Interviewer: The target is Complex 1 LYR protein domain-containing protein, from Bacillariophyta.

Its sequence is: MVVPATRAKALSLYRQLLRGAEKMPTPNRRKFVVKKTRTEFRSNKSLTDPDEIQFCIRLADTNLDTVMIQAEHLTRLMKDPTYHADI

The starting binder is: MKFFKFSEEEKKKLKSEGPSVLEGFPGFDSNNESGIEIEVKFLYPYYLSTRDLDRLKEIYEVRVEEYKREGPEAEKDFKKFFNLLLEIIKKQ

This is the structural model for those sequences.
Amino acid sequence: MVVPATRAKALSLYRQLLRGAEKMPTPNRRKFVVKKTRTEFRSNKSLTDPDEIQFCIRLADTNLDTVMIQAEHLTRLMKDPTYHADI
Amino acid sequence: MKFFKFSEEEKKKLKSEGPSVLEGFPGFDSNNESGIEIEVKFLYPYYLSTRDLDRLKEIYEVRVEEYKREGPEAEKDFKKFFNLLLEIIKKQ
């Protein structure tokens, strides 16, 4: 039960990171996030230690927040040159 | 959404105190900022401004463990960096 739920969570985060990459405003940032996401998923695929697997899921979840907030702010900045992070 | 303003001196100090192993994203014109610089400018101020302190604590703990796995110097640098960020944000 724990192993199937952990795998489902990891696959869900992998898909969300790839969708997050599609929200990046430039192809180079999208390509970088896709490459990094695929590399991390492959590296973590063979893990069997539950503590290591849990950390990798938490790390992916944290990185998803970073990708999503970066995509949002860069998109606003590119659409509105008066947008400032200091407001 | 509220963002915090950083002076050029504060930005320089945050960059010099941050983990030395992080590289900026290539290929975007926005100063080749590293992942940690994105978190400093956008993610951490976002959670502070929305008062989602439980999420901020969780992110901090994940990043501490990430840098601990790279080495004791990276962990130390991140903790020092995060504390400096909190000091700067509290003054705003």

Designer: Every structure and binding outcome here is predicted, not measured.

Interviewer: What does P26F do to the binder in the first trial?

Designer: P26F is predicted to leave binding about the same. The loop proline rests against target F32, whereas phenylalanine only grazes target Q70, and binder F25 also loses F32. Those contacts seem dispensable at this stage. The starting design remains the template, the best design so far, on which the next trial builds.

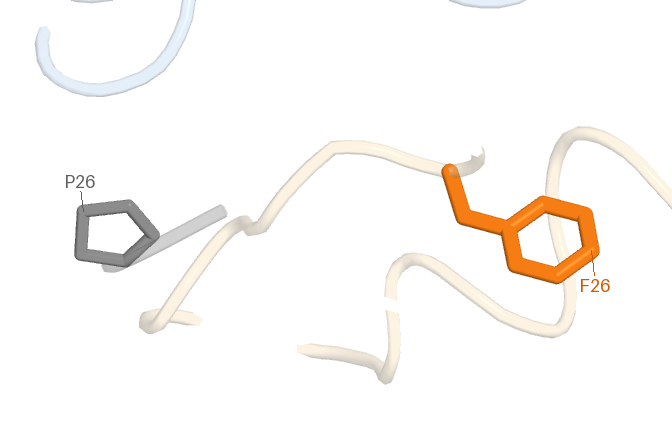
P26F, with the old binder laid onto the new pose, the old side chain gray and the new one orange; target residues, blue in close-ups, are too distant to be drawn here. These views use one predicted model apiece and draw its polar contacts as dashes; a bond that most other predictions lack is treated as absent in the text.

Interviewer: What about R63L+R69V?

Designer: The pair is predicted to impair binding. In the template's third helix, R63 hydrogen-bonds to target N63 and T66, while R69 forms a salt bridge with target E52 and lies against F55. Leucine and valine cannot supply those polar interactions, which may explain the loss, but the variant has no reliable placement and neither substitution is isolated.

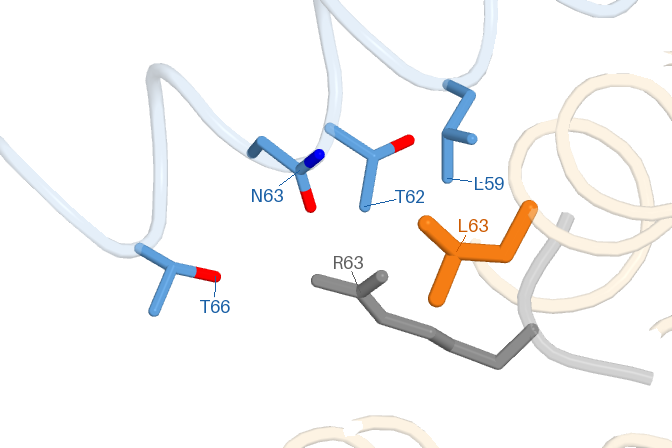
R63L, with the variant laid onto the earlier pose, beside target L59, T62, N63 and T66.

Interviewer: How does F25L+F42K fare?

Designer: It is predicted to impair binding severely. The binder's loop residue F25 contacts target R29, F32 and Q70, and F42, in the binder's second helix, meets target I69 and H73. Shrinking one hydrophobic side chain and making the other charged plausibly spoils that packing, though the new complex is too uncertain to show how.

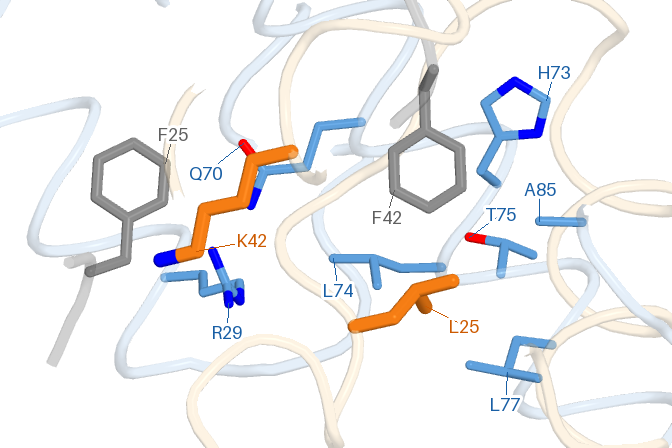
F25L+F42K, with the variant laid onto the earlier pose, near target R29, Q70, H73 and L74.

Interviewer: And E66Y, in the third helix?

Designer: E66Y is predicted to improve binding, so it enters the template. Both side chains touch target L59, and an aromatic ring may suit that leucine better than a carboxylate does. The binder also shifts: its L14, D29 and L43 gain contacts with target L77, F32 and T66, respectively, while its F3 leaves target A85 and its R63 loses the hydrogen bond to T66. The benefit may therefore lie partly elsewhere.

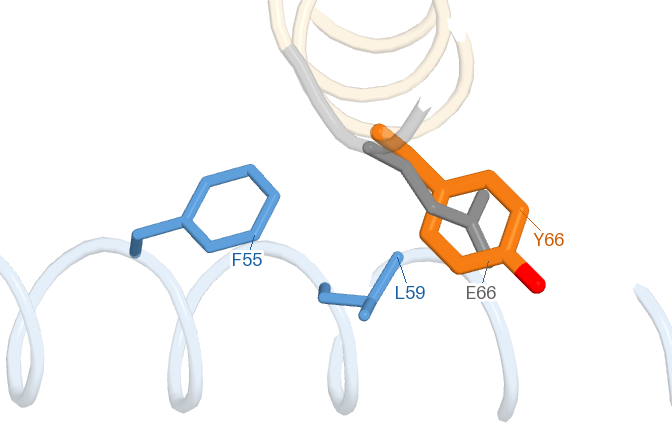
E66Y beside target F55 and L59.

Interviewer: What happens next door with E65D?

Designer: This substitution is predicted to impair binding greatly. Aspartate keeps the charge and is just one methylene shorter, and both residues sit against target F55. The binder even gains packing through its F3, F4 and L43, so the contacts do not explain the result. Aspartate's poorer fit in helices is one possible cause.

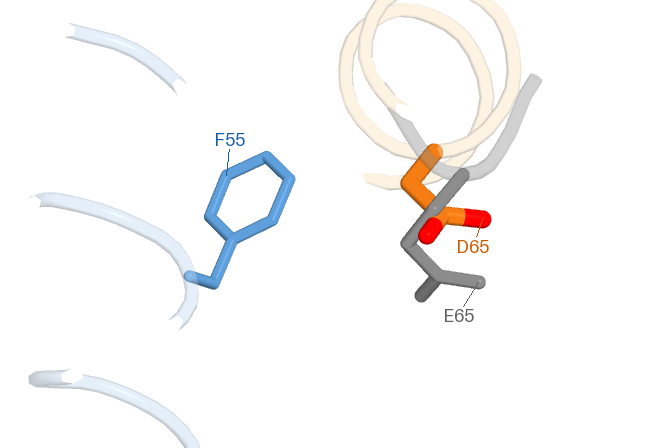
E65D beside target F55.

Interviewer: What does E23Q do?

Designer: Predicted binding is essentially unchanged, and the template stays. The loop glutamate only brushes target R29, and glutamine finds no lasting partner, so this charge appears to matter little. Binder D29 loses touch with target F32 at no evident cost.

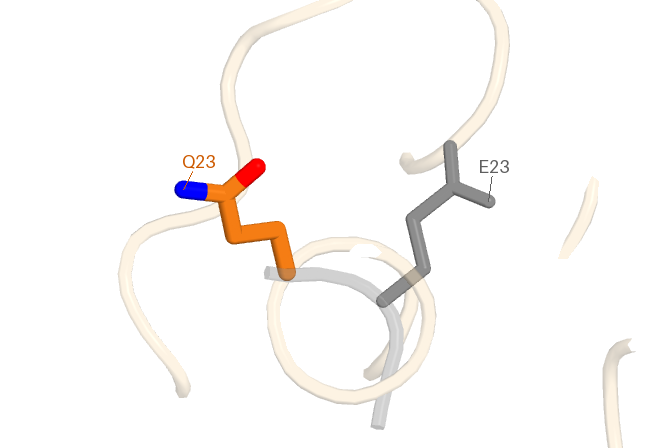
E23Q, with no target residue close enough to be drawn.

Interviewer: And G27Y, in the same loop?

Designer: G27Y is predicted to impair binding. Glycine has no stable target contact here, whereas tyrosine reaches target V33, K36, N63 and V67. However, the binder moves, its D29 leaves target F32, and its E61 loses a salt bridge to target R58. Making room for the ring may cost more than the new packing returns.

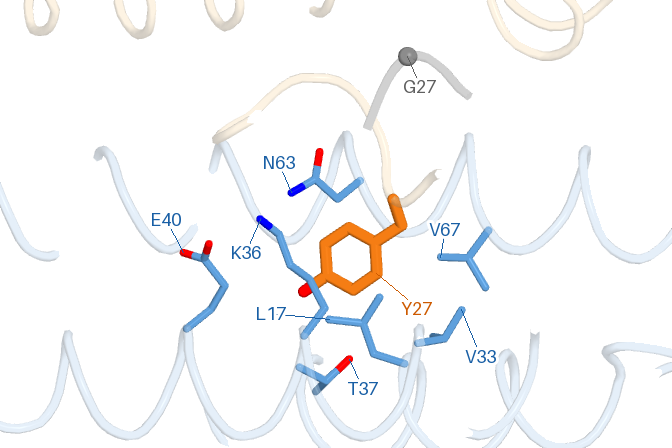
G27Y, with the old binder laid onto the new pose, among target residues including V33, K36, N63 and V67.

Interviewer: What comes of F25L+P26Y?

Designer: Together they are predicted to impair binding. In this template, F25 leans on target Q70 and the backbone of P26 hydrogen-bonds to it, but neither replacement holds a target contact. The binder settles differently, gaining contacts with target I87, M78 and T26 while its L14 and D29 lose theirs. F25L has now appeared in two unfavorable pairs, which casts suspicion on it without isolating it.

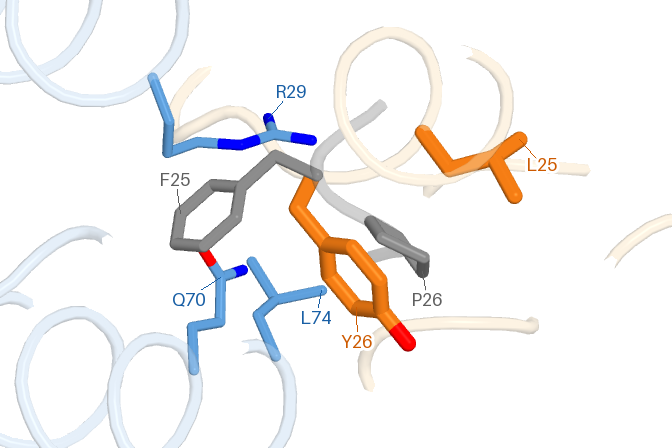
F25L+P26Y, with the old binder laid onto the new pose, near target R29, Q70 and L74.

Interviewer: How about K15W, in the first helix?

Designer: It makes little difference to predicted binding and is not kept. Lysine lies against target L77, while tryptophan spreads across target T26, L74 and M78. Binder F42 also gains L74, but binder L14 and D29 lose their packing and E61 its salt bridge, so gains and losses may cancel.

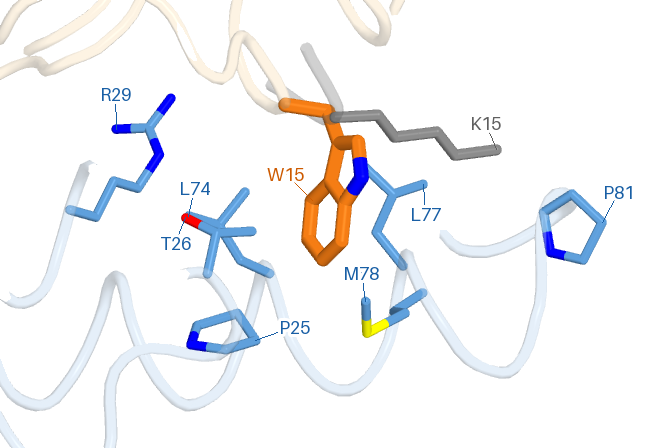
K15W among target residues including T26, L74, L77 and M78.

Interviewer: What is the result for F4L+R69K?

Designer: That combination is predicted to impair binding. Near the binder's N-terminus, F4 only skims target H84 and D86, and leucine settles against target I87. At binder position 69, lysine keeps the contact with target F55 but loses the salt bridge to E52. Arginine's longer reach and broader charged group may matter, although F4L could contribute.

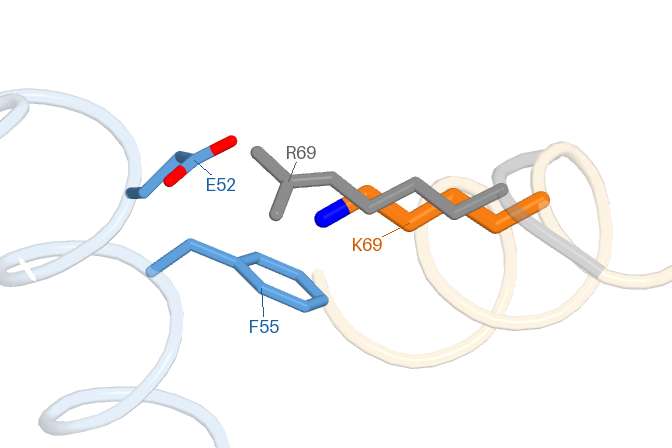
R69K beside target E52 and F55.

Interviewer: And P45L, in the second helix?

Designer: P45L is predicted to improve binding and joins the template. Proline has no consistent target contact, whereas leucine lies against target H73. Leucine also restores a backbone amide hydrogen, which may steady the helix. As the pose shifts, binder K15 and F42 gain target M78 and L74, and binder E39 forms a salt bridge with target R29, while binder D29, L43 and Y47 give up contacts.

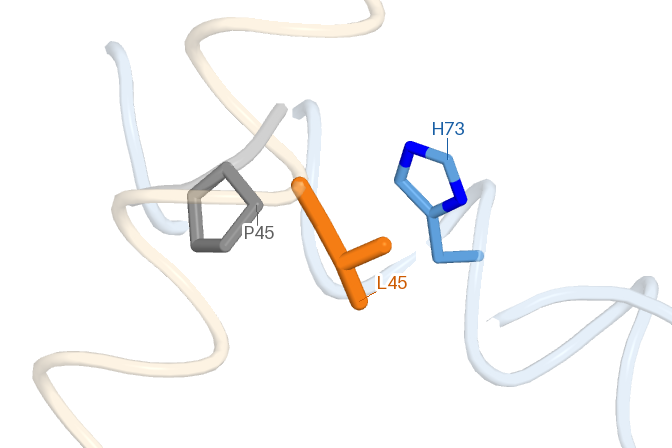
P45L, with the old binder laid onto the new pose, beside target H73.

Interviewer: What about L22E+Y66E?

Designer: The pair is predicted to improve binding, and both are carried forward, undoing E66Y. Binder position 22, in the loop, stays peripheral, trading faint contact with target N28 and K31 for faint contact with K35. Binder Y66 by now hydrogen-bonds to target K36; glutamate makes that a salt bridge and still touches target L59, despite the like charge of target E40 nearby.

Elsewhere, binder L14 and S16 gain backbone hydrogen bonds to target R29, and binder E17 to target T26, while binder K15, E39 and S49 lose contacts. Neither substitution can take sole credit, but the preferred residue at position 66 may depend on the pose.

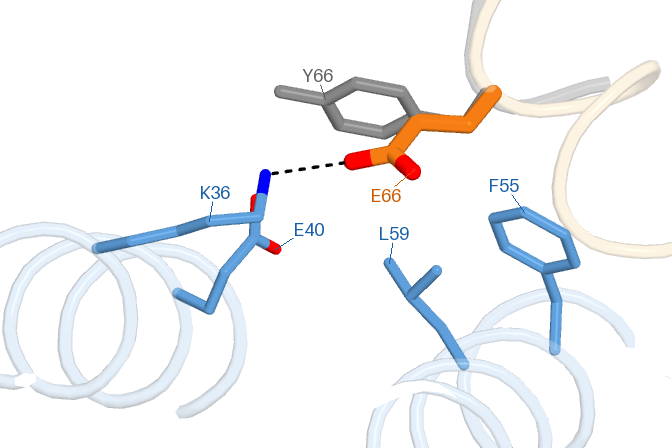
Y66E beside target K36, E40, F55 and L59.

Interviewer: What does Y46F change?

Designer: Binding is predicted to stay level, so the template keeps tyrosine. Both rings, on the binder's second helix, rest against target D65 and I69. Phenylalanine lacks the hydroxyl and loses the hydrogen bond to D65, which suggests that this bond adds little.

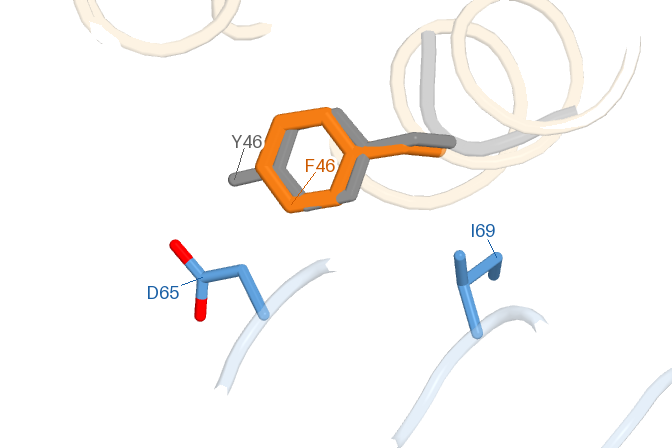
Y46F beside target D65 and I69.

Interviewer: And K2N+L14Y?

Designer: These are predicted to impair binding sharply. Binder K2 touches target D86, a contact asparagine does not keep. In the binder's first helix, L14 nestles against target L74 and L77 while its backbone bonds to R29. Tyrosine contacts R29 and L74 but loses L77 and that bond, and binder S16, E17 and V21 lose contacts too. The larger ring may dislodge the adjoining loop, though its effect cannot be separated from that of K2N.

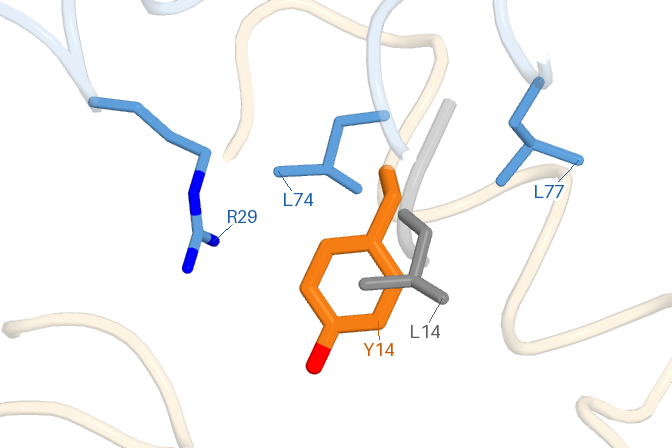
L14Y beside target R29, L74 and L77.

Interviewer: How does E17A turn out?

Designer: Alanine here is predicted to impair binding. The loop glutamate bonds through its backbone to target T26, rests on P27 and hydrogen-bonds to the backbone of N28. Alanine retains only P27. The binder shifts, and its L14 and S16 lose their backbone bonds to target R29, while its E39 and S49 gain contacts. The glutamate side chain probably helps hold this stretch in register.

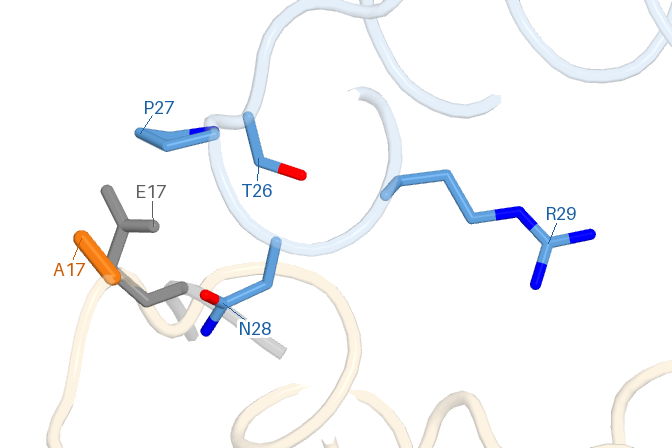
E17A beside target T26, P27, N28 and R29.

Interviewer: What about F28M?

Designer: The prediction is for about the same binding, and the template is unchanged. In the binder's loop, F28 sits among target F32, K36, V67 and Q70, while methionine meets target M24 and F32. Binder E17 loses its bond to target T26, and binder V62 leaves target F55. A flexible hydrophobic side chain seems an adequate substitute for the ring.

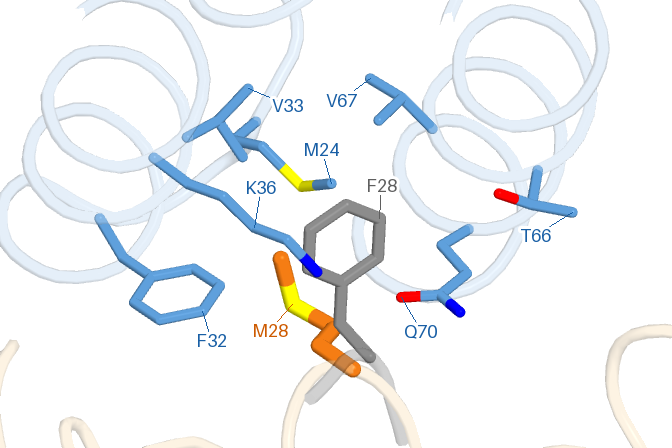
F28M among target residues including M24, F32, K36, V67 and Q70.

Interviewer: What follows from G27I+L45N?

Designer: They are predicted to impair binding heavily. The backbone of binder G27 now hydrogen-bonds to target Q70, and binder L45 contacts target H73 and A85. The variant cannot be placed with confidence, so its contacts are unknown. Branched isoleucine may distort the loop, polar asparagine may weaken the packing and the helix, or both.

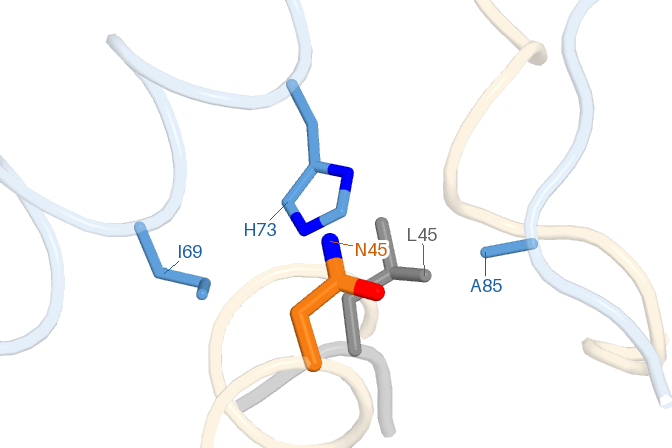
L45N, with the variant laid onto the earlier pose, beside target I69, H73 and A85.

Interviewer: And G18N?

Designer: G18N is predicted to impair binding. The loop glycine makes a backbone hydrogen bond to target N28, whereas asparagine has no persistent partner. The binder moves and gains contacts through its E39, S49 and I59, but its K15 leaves target L77 and, as with E17A, its L14 and S16 release target R29. Glycine may permit a backbone shape that this loop needs.

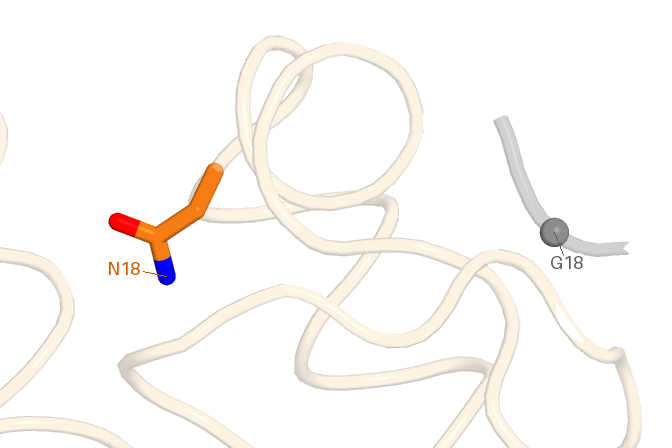
G18N, with the old binder laid onto the new pose and no target residue close enough to be drawn.

Interviewer: Which design comes out best overall?

Designer: The best differs from the start by L22E+P45L, with position 66 back at glutamate. It is predicted to bind far better than the starting design, and its interface is modelled with confidence.

Its sequence is: MKFFKFSEEEKKKLKSEGPSVEEGFPGFDSNNESGIEIEVKFLYLYYLSTRDLDRLKEIYEVRVEEYKREGPEAEKDFKKFFNLLLEIIKKQ

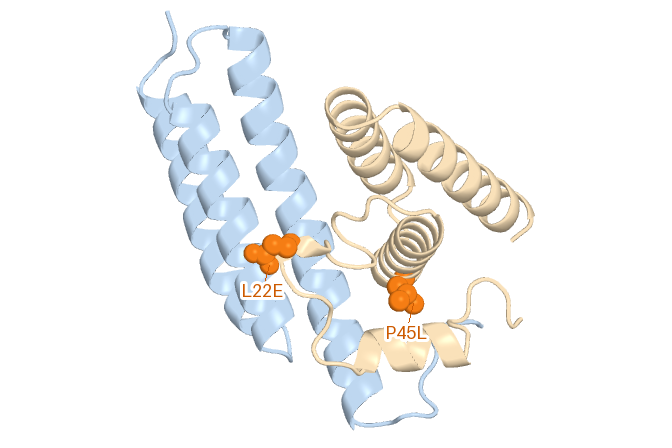
The whole final complex, with the target pale blue, the binder pale orange and the side chains from L22E+P45L as orange spheres.

Interviewer: What does this target want from a binder?

Designer: The predictions favor a loop whose backbone can hydrogen-bond to target T26, N28 and R29, with glutamate at binder position 17 and glycine at 18. They also favor hydrophobic packing nearby: binder L14 against target L74 and L77, binder F25 and F28 around target F32, binder F42 against target Q70 and L74, and binder L45 against target H73. Methionine is tolerated at binder position 28, and phenylalanine at 46.

Along the binder's third helix, the favored design combines packing on target F55, L59 and T62 with long, charged side chains. Binder R55 pairs with target D61 and D65, although no trial tests it, binder E66 with target K36, and binder R69 with target E52.

In the binder, the predictions argue against aspartate at 65, alanine at 17, asparagine at 18 and bulk at 27. Less certainly, since the evidence comes from pairs, they disfavor tyrosine at 14, leucine at 25, polar residues at 42 or 45, and replacing the arginines at 63 and 69. Extra contacts from a larger side chain need not improve predicted binding when existing ones are lost along the way.